Editing a nanobody against a Bacillota gamma-glutamylcyclotransferase

Target gamma-glutamylcyclotransferase (possibly one domain of the protein): MRYYFAYGSNMNLEQMARRCPDAEAVGRCVLKDYRLAFRGNRTGWGVASILPEPGKEVQGLLWKITPKCEKSLDFYEGYPNLYGKKEVTVRTKTGEQANVAVYQLH

Starting nanobody, numbered sequentially: QVQLVESGGGLVQAGGSLRLSCAASGSISSFKAMGWYRQAPGKQRELVAAINNIGRLLYADSVKGRFTLSRDNAKNTVYLQMNSLKPEDTAVYYCNVERPGDYWGQGTQVTVSS

The two are predicted to dock like this:
């Protein structure tokens, strides 16, 4: 099991249940010193990412995931080609959680 | 908008084969994932097979080695070749395209008799 921070489409509980049936929603959380960003693709659609920015924060959902869930998430995020993956610390209502996986566009 | 039209479902005996087709209207050159989900009565809709925008495939463990997903970009069509069918494969099969938003076909029934 590991923690995963969702700030985009995987905040949708129905979609996440399809992608990761074994995942547990922990609760809402905040990633400090980042901002939400959107990047264009060849058709002009925005895809979500995060960028470092002191003083800003990103609202999201903390998940507890299995290794099988992570393989599914890697598939949908196009990891490692489209999105990279890193570890962050998030703030929950009960305190901080370190070692949280997050996907970020390269 | 993308509209999805499924075909190829039906009744087949265990051990048999079916090929599902999903024709997309509109552009699918820009998608996150496309493929097939299925739903049996009283169960959640589950992934069967999908291809992502960099060409990688994901299969449910229960279908690996028996089902093959393929895509014909020229015809905007996705296929699911289902071999060695089992009664537990009985479900409504839905074509899915994920891009900004989710697009679903109407579903096609696959029934595998023993």

The target site combined helical residues, including Arg18, Arg19, Ser72, Phe75 and Tyr76, with loop residues, including Thr43, Trp45 and Gly78 through Leu82. It offered aromatic rings to lie against, exposed backbone for hydrogen bonds and a positively charged patch. All structures and binding effects here were computed by a predictive model, not measured.

Edits were made to the nanobody's binding loops (CDRs). Each variant was built on and compared with the current lead, initially the starting design.

1. S30T and N52D were made together. In CDR1, Ser30 had hydrogen-bonded to target Thr43 and touched Trp45; in CDR2, Asn52 had rested on target Phe75 and hydrogen-bonded to its backbone. The variant ranked far lower and could not be placed reliably. Aspartate lacks asparagine's side-chain hydrogen-bond donor, a possible cause, though neither edit was isolated.

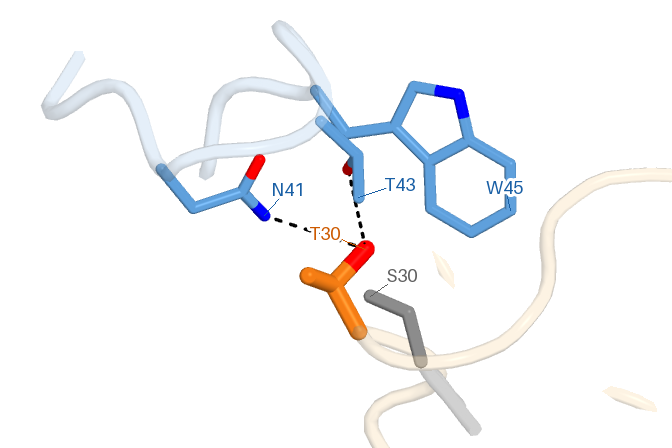
S30T near target Asn41, Thr43 and Trp45, with the old side chain gray, the new one orange and target residues blue. Only one of the repeated predictions is pictured each time, with dashes for its possible hydrogen bonds; the text goes by what most predictions agree on, which may be fewer bonds.

2. F31L replaced a CDR1 phenylalanine that had no consistent target contact. Predicted binding was reduced, and the binding position became uncertain. The contacts did not explain this; the ring may have supported the loop's shape.

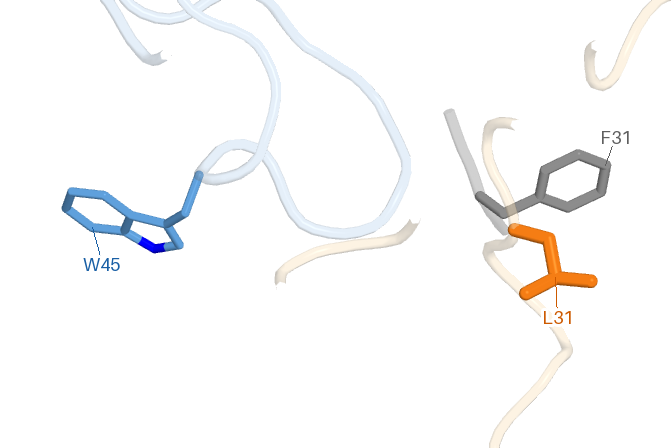
F31L beside target Trp45.

3. R99L changed a CDR3 arginine that lay against target Trp45. Predicted binding was essentially unchanged, so the lead stayed. Leucine made no lasting contact, and nanobody Ser30 stopped resting on target Thr43, suggesting that both contacts were dispensable.

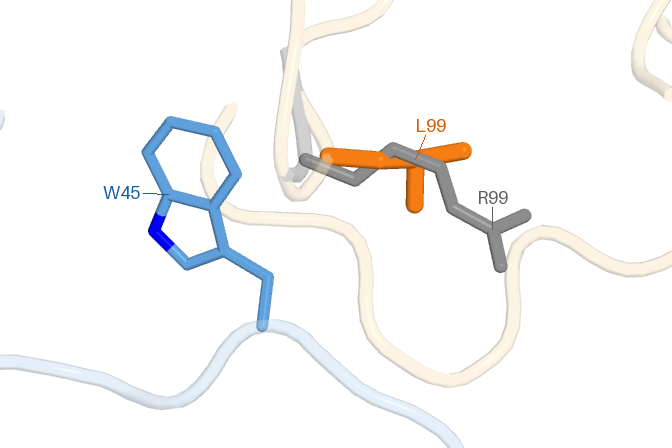
R99L beside target Trp45.

4. N52Y put tyrosine in place of the asparagine bonded to the target's Phe75 backbone. This variant was predicted to bind far worse, with no dependable placement. The bulky ring probably could not reproduce asparagine's close fit and hydrogen bond.

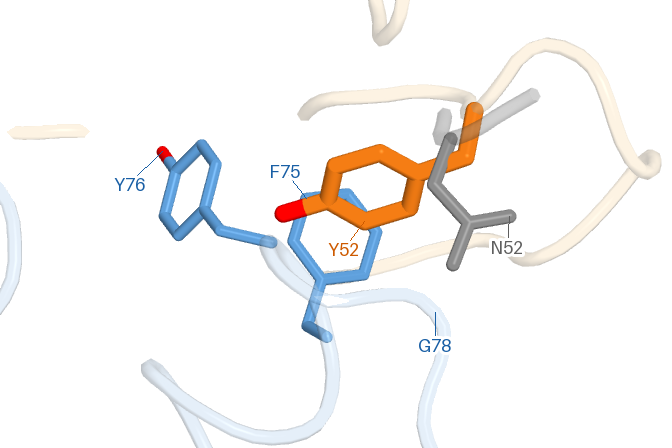
N52Y laid onto the earlier design's pose, with target Phe75, Tyr76 and Gly78.

5. R56I came with P100N. CDR2's Arg56 had hydrogen-bonded to target Asn81 and the Tyr79 backbone, while CDR3's Pro100 had sat against target Trp45. The pair was predicted to impair binding and left the complex uncertain. Isoleucine's side chain cannot hydrogen-bond, and asparagine lacks proline's rigid, nonpolar ring; either loss could have mattered.

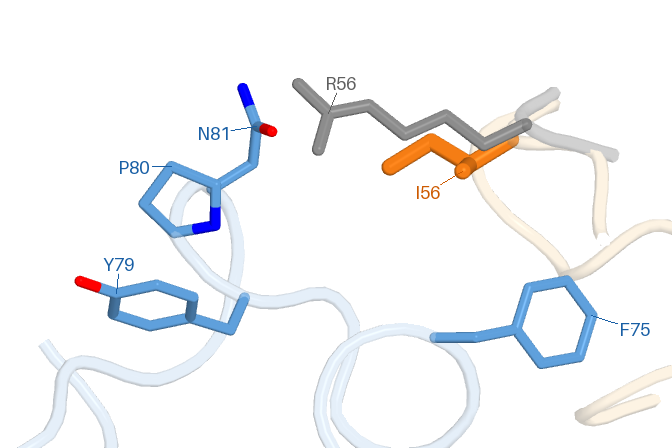
R56I near target Phe75, Tyr79, Pro80 and Asn81.

6. S30D introduced a negative charge where serine had hydrogen-bonded to target Thr43 and touched Trp45. It ranked about level with the current lead and was not kept. Aspartate retained only a simple contact with Thr43, so the hydrogen bond seemed to contribute little.

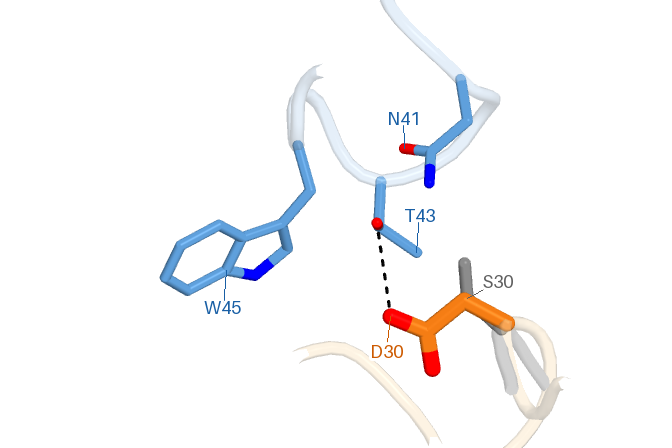
S30D near target Asn41, Thr43 and Trp45.

7. I54L swapped isomers at a CDR2 position resting on target Gly78 and Asn81. Predicted binding improved, and this became the current lead. Leucine touched the same residues, so the contacts alone gave no explanation. Branching farther from the backbone may have let it sit more comfortably on the target loop.

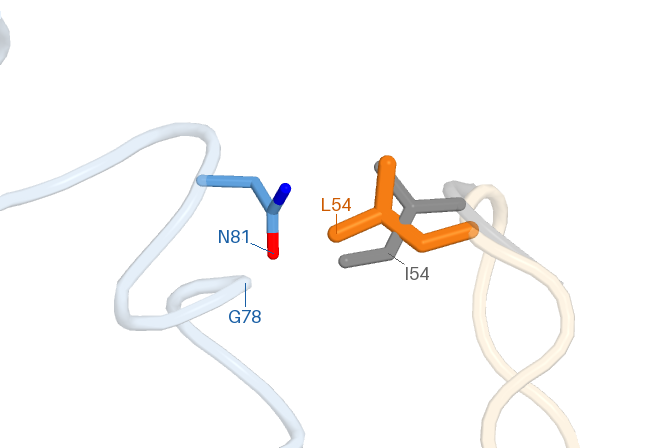
I54L beside target Gly78 and Asn81.

8. L54T and P100L altered the leucine on target Gly78 and Asn81 and the proline on target Trp45. The variant was expected to be a weaker binder. Leu100 still reached Trp45, but Thr54 left Gly78 and only grazed Asn81, and nanobody Arg56 lost its hydrogen bond to Asn81. Threonine may have been too short and polar, although Leu100 could also have contributed.

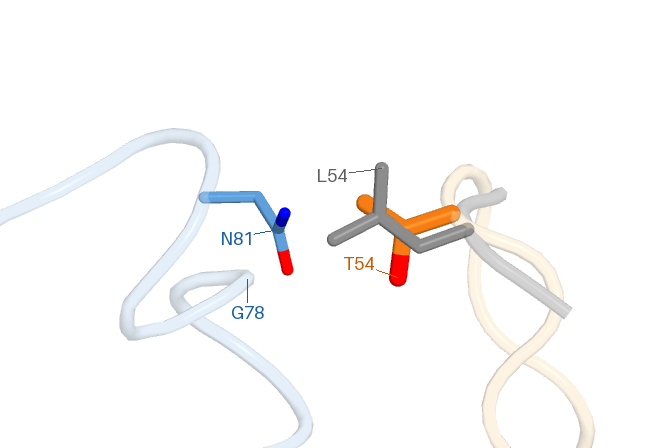
L54T beside target Gly78 and Asn81.

9. L54T was next paired with R56N, changing both the leucine over target Gly78 and Asn81 and the arginine bonded to target Tyr79 and Asn81. This combination ranked lower. Thr54 touched only Asn81, while Asn56 brushed Phe75 and Asn81 without the former hydrogen bonds. Both shorter side chains seemed to lack reach, but their effects could not be separated.

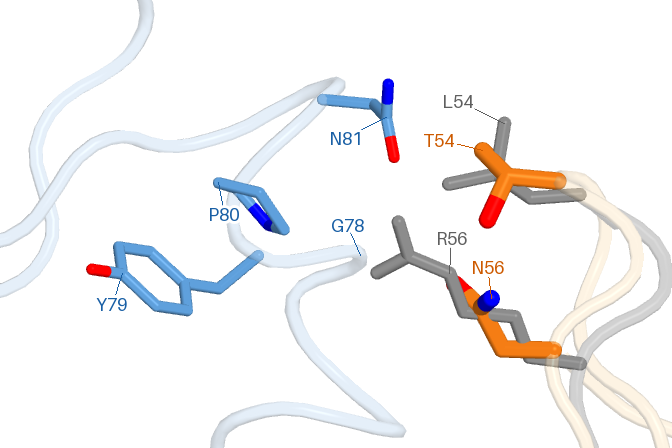
R56N and L54T near target Gly78, Tyr79, Pro80 and Asn81.

10. N53F placed an aromatic ring at a CDR2 position where asparagine had made no regular target contact. The variant was predicted to bind better and took over as the current lead. Phe53 settled against target Trp45, Gly78 and Leu82. Nanobody Lys32 also gained contact with Trp45, and Ser30 hydrogen-bonded to the target's Thr43 backbone. Covering an unused hydrophobic patch was the likely benefit.

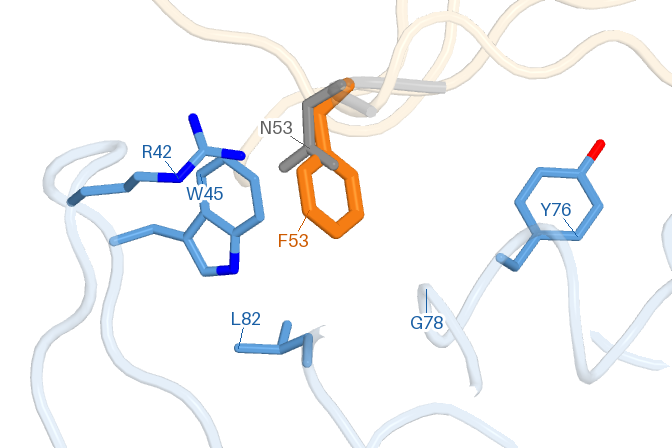
N53F among target Arg42, Trp45, Tyr76, Gly78 and Leu82.

11. L58M changed the CDR2 leucine lying on target Ser72 and Phe75. There was no real change in predicted binding, and leucine stayed. Methionine kept those contacts and added Tyr76, while nanobody Phe53 reached target Glu77. However, nanobody Ala33 left Phe75 and Ser30 lost its backbone bond to Thr43, so gains and losses may have balanced.

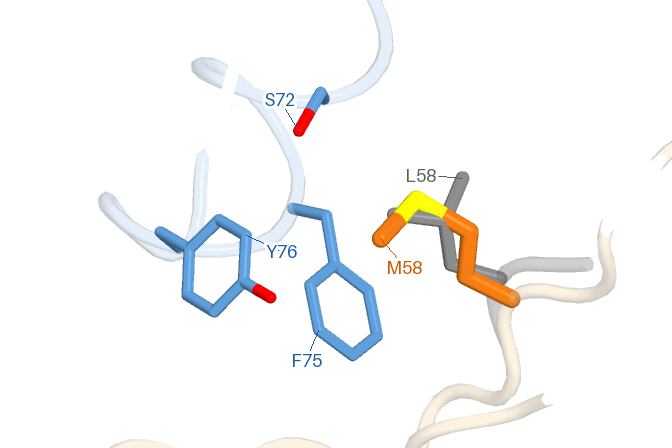
L58M near target Ser72, Phe75 and Tyr76.

12. A50V and E98M replaced a CDR2 alanine against target Phe75 and a CDR3 glutamate salt-bridged to target Arg19. Together they reduced predicted binding. Val50 still touched Phe75, and Met98 lay against Arg19 and Tyr76 but offered no charge. Nanobody Arg56 gained contact with Phe75 while Ala33 lost it. The missing salt bridge or crowding around Phe75 could have been responsible.

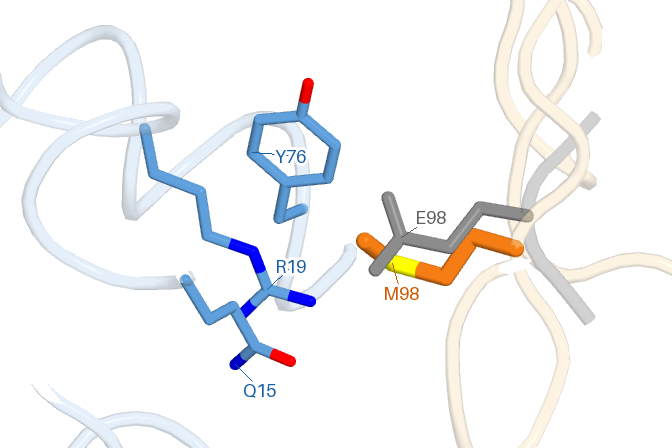
E98M near target Gln15, Arg19 and Tyr76.

13. F53W enlarged the ring that touched target Trp45, Gly78 and Leu82. The variant ranked about the same, so phenylalanine remained. Tryptophan kept Gly78 and Leu82 but traded Trp45 for Glu77. The patch apparently accepted either aromatic, with no reward for extra size.

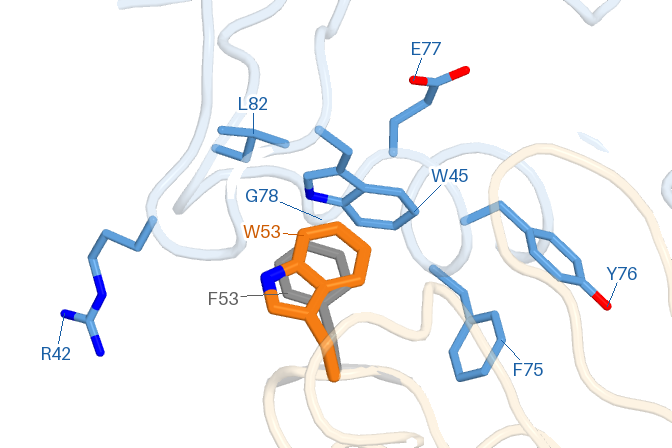
F53W among target Arg42, Trp45, Phe75, Tyr76, Glu77, Gly78 and Leu82.

14. N52S and L58I changed the asparagine bonded to the target's Phe75 backbone and the leucine on target Ser72 and Phe75. Predicted binding fell sharply, and no trustworthy arrangement emerged. Serine may have been too short to make the bond, consistent with the other edits at 52, though isoleucine's role was unresolved.

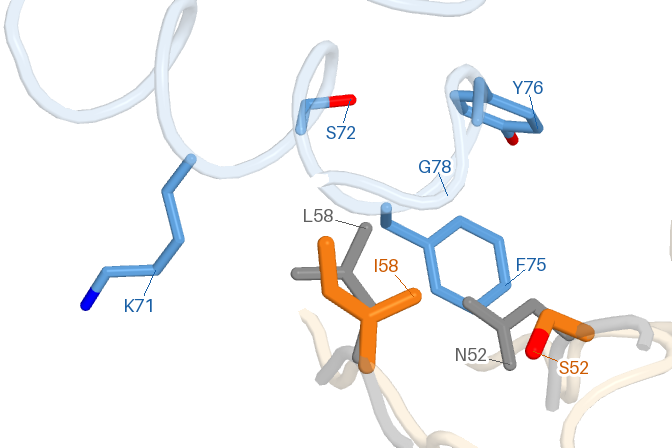
L58I and N52S near target Lys71, Ser72, Phe75, Tyr76 and Gly78.

15. A33M and F53L replaced the CDR1 alanine against target Phe75 and Tyr76 and the ring on target Trp45, Gly78 and Leu82. A much weaker binder was predicted. Met33 touched only Phe75, and Leu53 just skimmed Leu82. Nanobody Leu58 also left target Ser72, and Ser30 lost its backbone bond to Thr43. Added bulk at 33, reduced coverage at 53, or both may have loosened the fit.

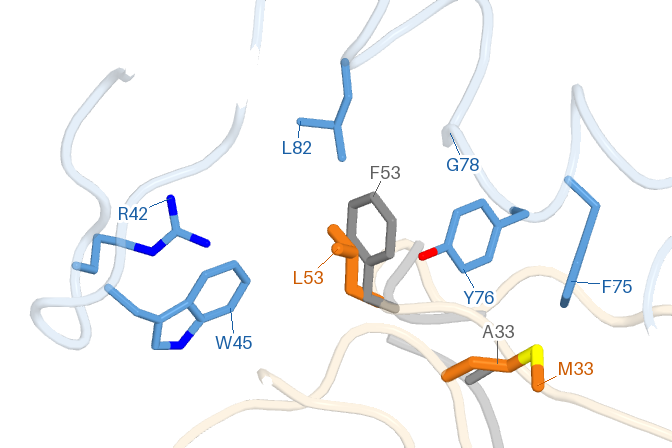
F53L and A33M near target Arg42, Trp45, Phe75, Tyr76, Gly78 and Leu82.

16. K32V was combined with N52D. CDR1's Lys32 had touched target Trp45 while sitting near the like-charged Arg19, and Asn52 had hydrogen-bonded to the target's Phe75 backbone. The variant ranked far lower, without a credible docking position. Any relief of charge repulsion was probably outweighed by losing asparagine's donor or lysine's Trp45 contact.

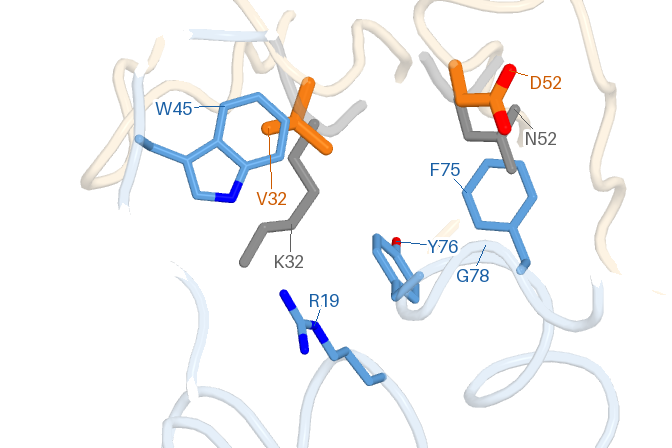
K32V and N52D laid onto the earlier design's pose, with target Arg19, Trp45, Phe75, Tyr76 and Gly78.

17. R99Y and D102V were both in CDR3. Arg99 by then had no persistent target contact, and Asp102 formed a salt bridge with target Arg18. The pair was predicted to improve binding and became the current lead. Tyr99 made no stable contact either, while Val102 lay against Arg18. Nanobody Glu98 gained contact with target Tyr76 and now paired with both Arg18 and Arg19, while Ser30 lost its backbone bond to Thr43. Glu98 may have compensated for the removed aspartate, but neither edit could be credited alone.

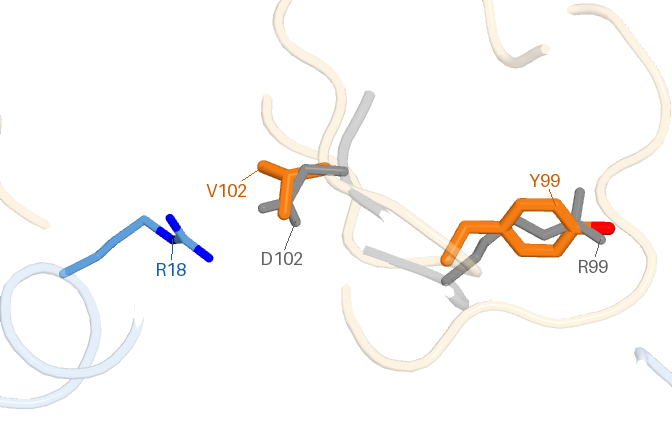
D102V and R99Y, with target Arg18.

That last lead was the best design overall. It carried N53F, I54L, R99Y and D102V, ranked far higher than the start and had a confidently modelled interface.

Final nanobody: QVQLVESGGGLVQAGGSLRLSCAASGSISSFKAMGWYRQAPGKQRELVAAINFLGRLLYADSVKGRFTLSRDNAKNTVYLQMNSLKPEDTAVYYCNVEYPGVYWGQGTQVTVSS

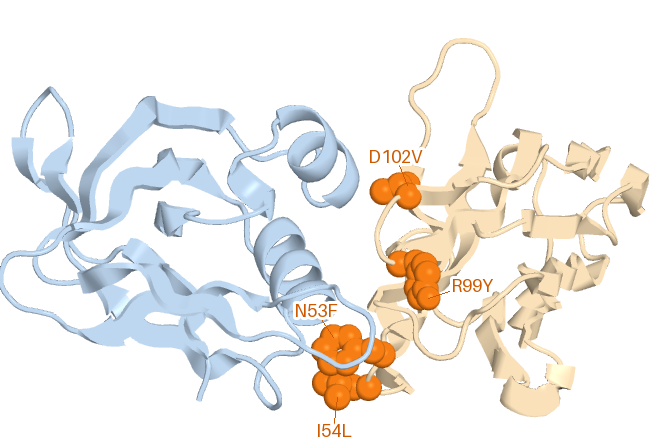
The whole final complex, with the target pale blue, the nanobody pale orange and side chains that differ from the start as orange spheres.

For this target, the predictions favored a CDR2 fitted closely to the stretch from Phe75 to Leu82. Nanobody Asn52 hydrogen-bonded to the Phe75 backbone, and every variant replacing it ranked far lower, although only tyrosine was tested alone. The preferred neighbors were an aromatic at 53 over target Gly78 and Leu82, leucine at 54, and a long hydrogen-bond donor, arginine, at 56. Leucine or methionine suited position 58, and small alanines at 33 and 50 left room for target Phe75.

Elsewhere, the favored design set nanobody Lys32 and Pro100 against target Trp45. It met the target's Arg18 and Arg19 with acidic Glu98, and surrounded Arg18 with Val102 and framework Tyr37 and Trp104, with Tyr37 also hydrogen-bonding to target Tyr76. Positions 30 and 99 tolerated some change.

The predictions argued against replacing nanobody Asn52 or trimming Phe31 to leucine. On the less certain evidence of paired edits, they also discouraged shortening 53, 54 or 56, enlarging 33 or 50, and removing the charge at 98.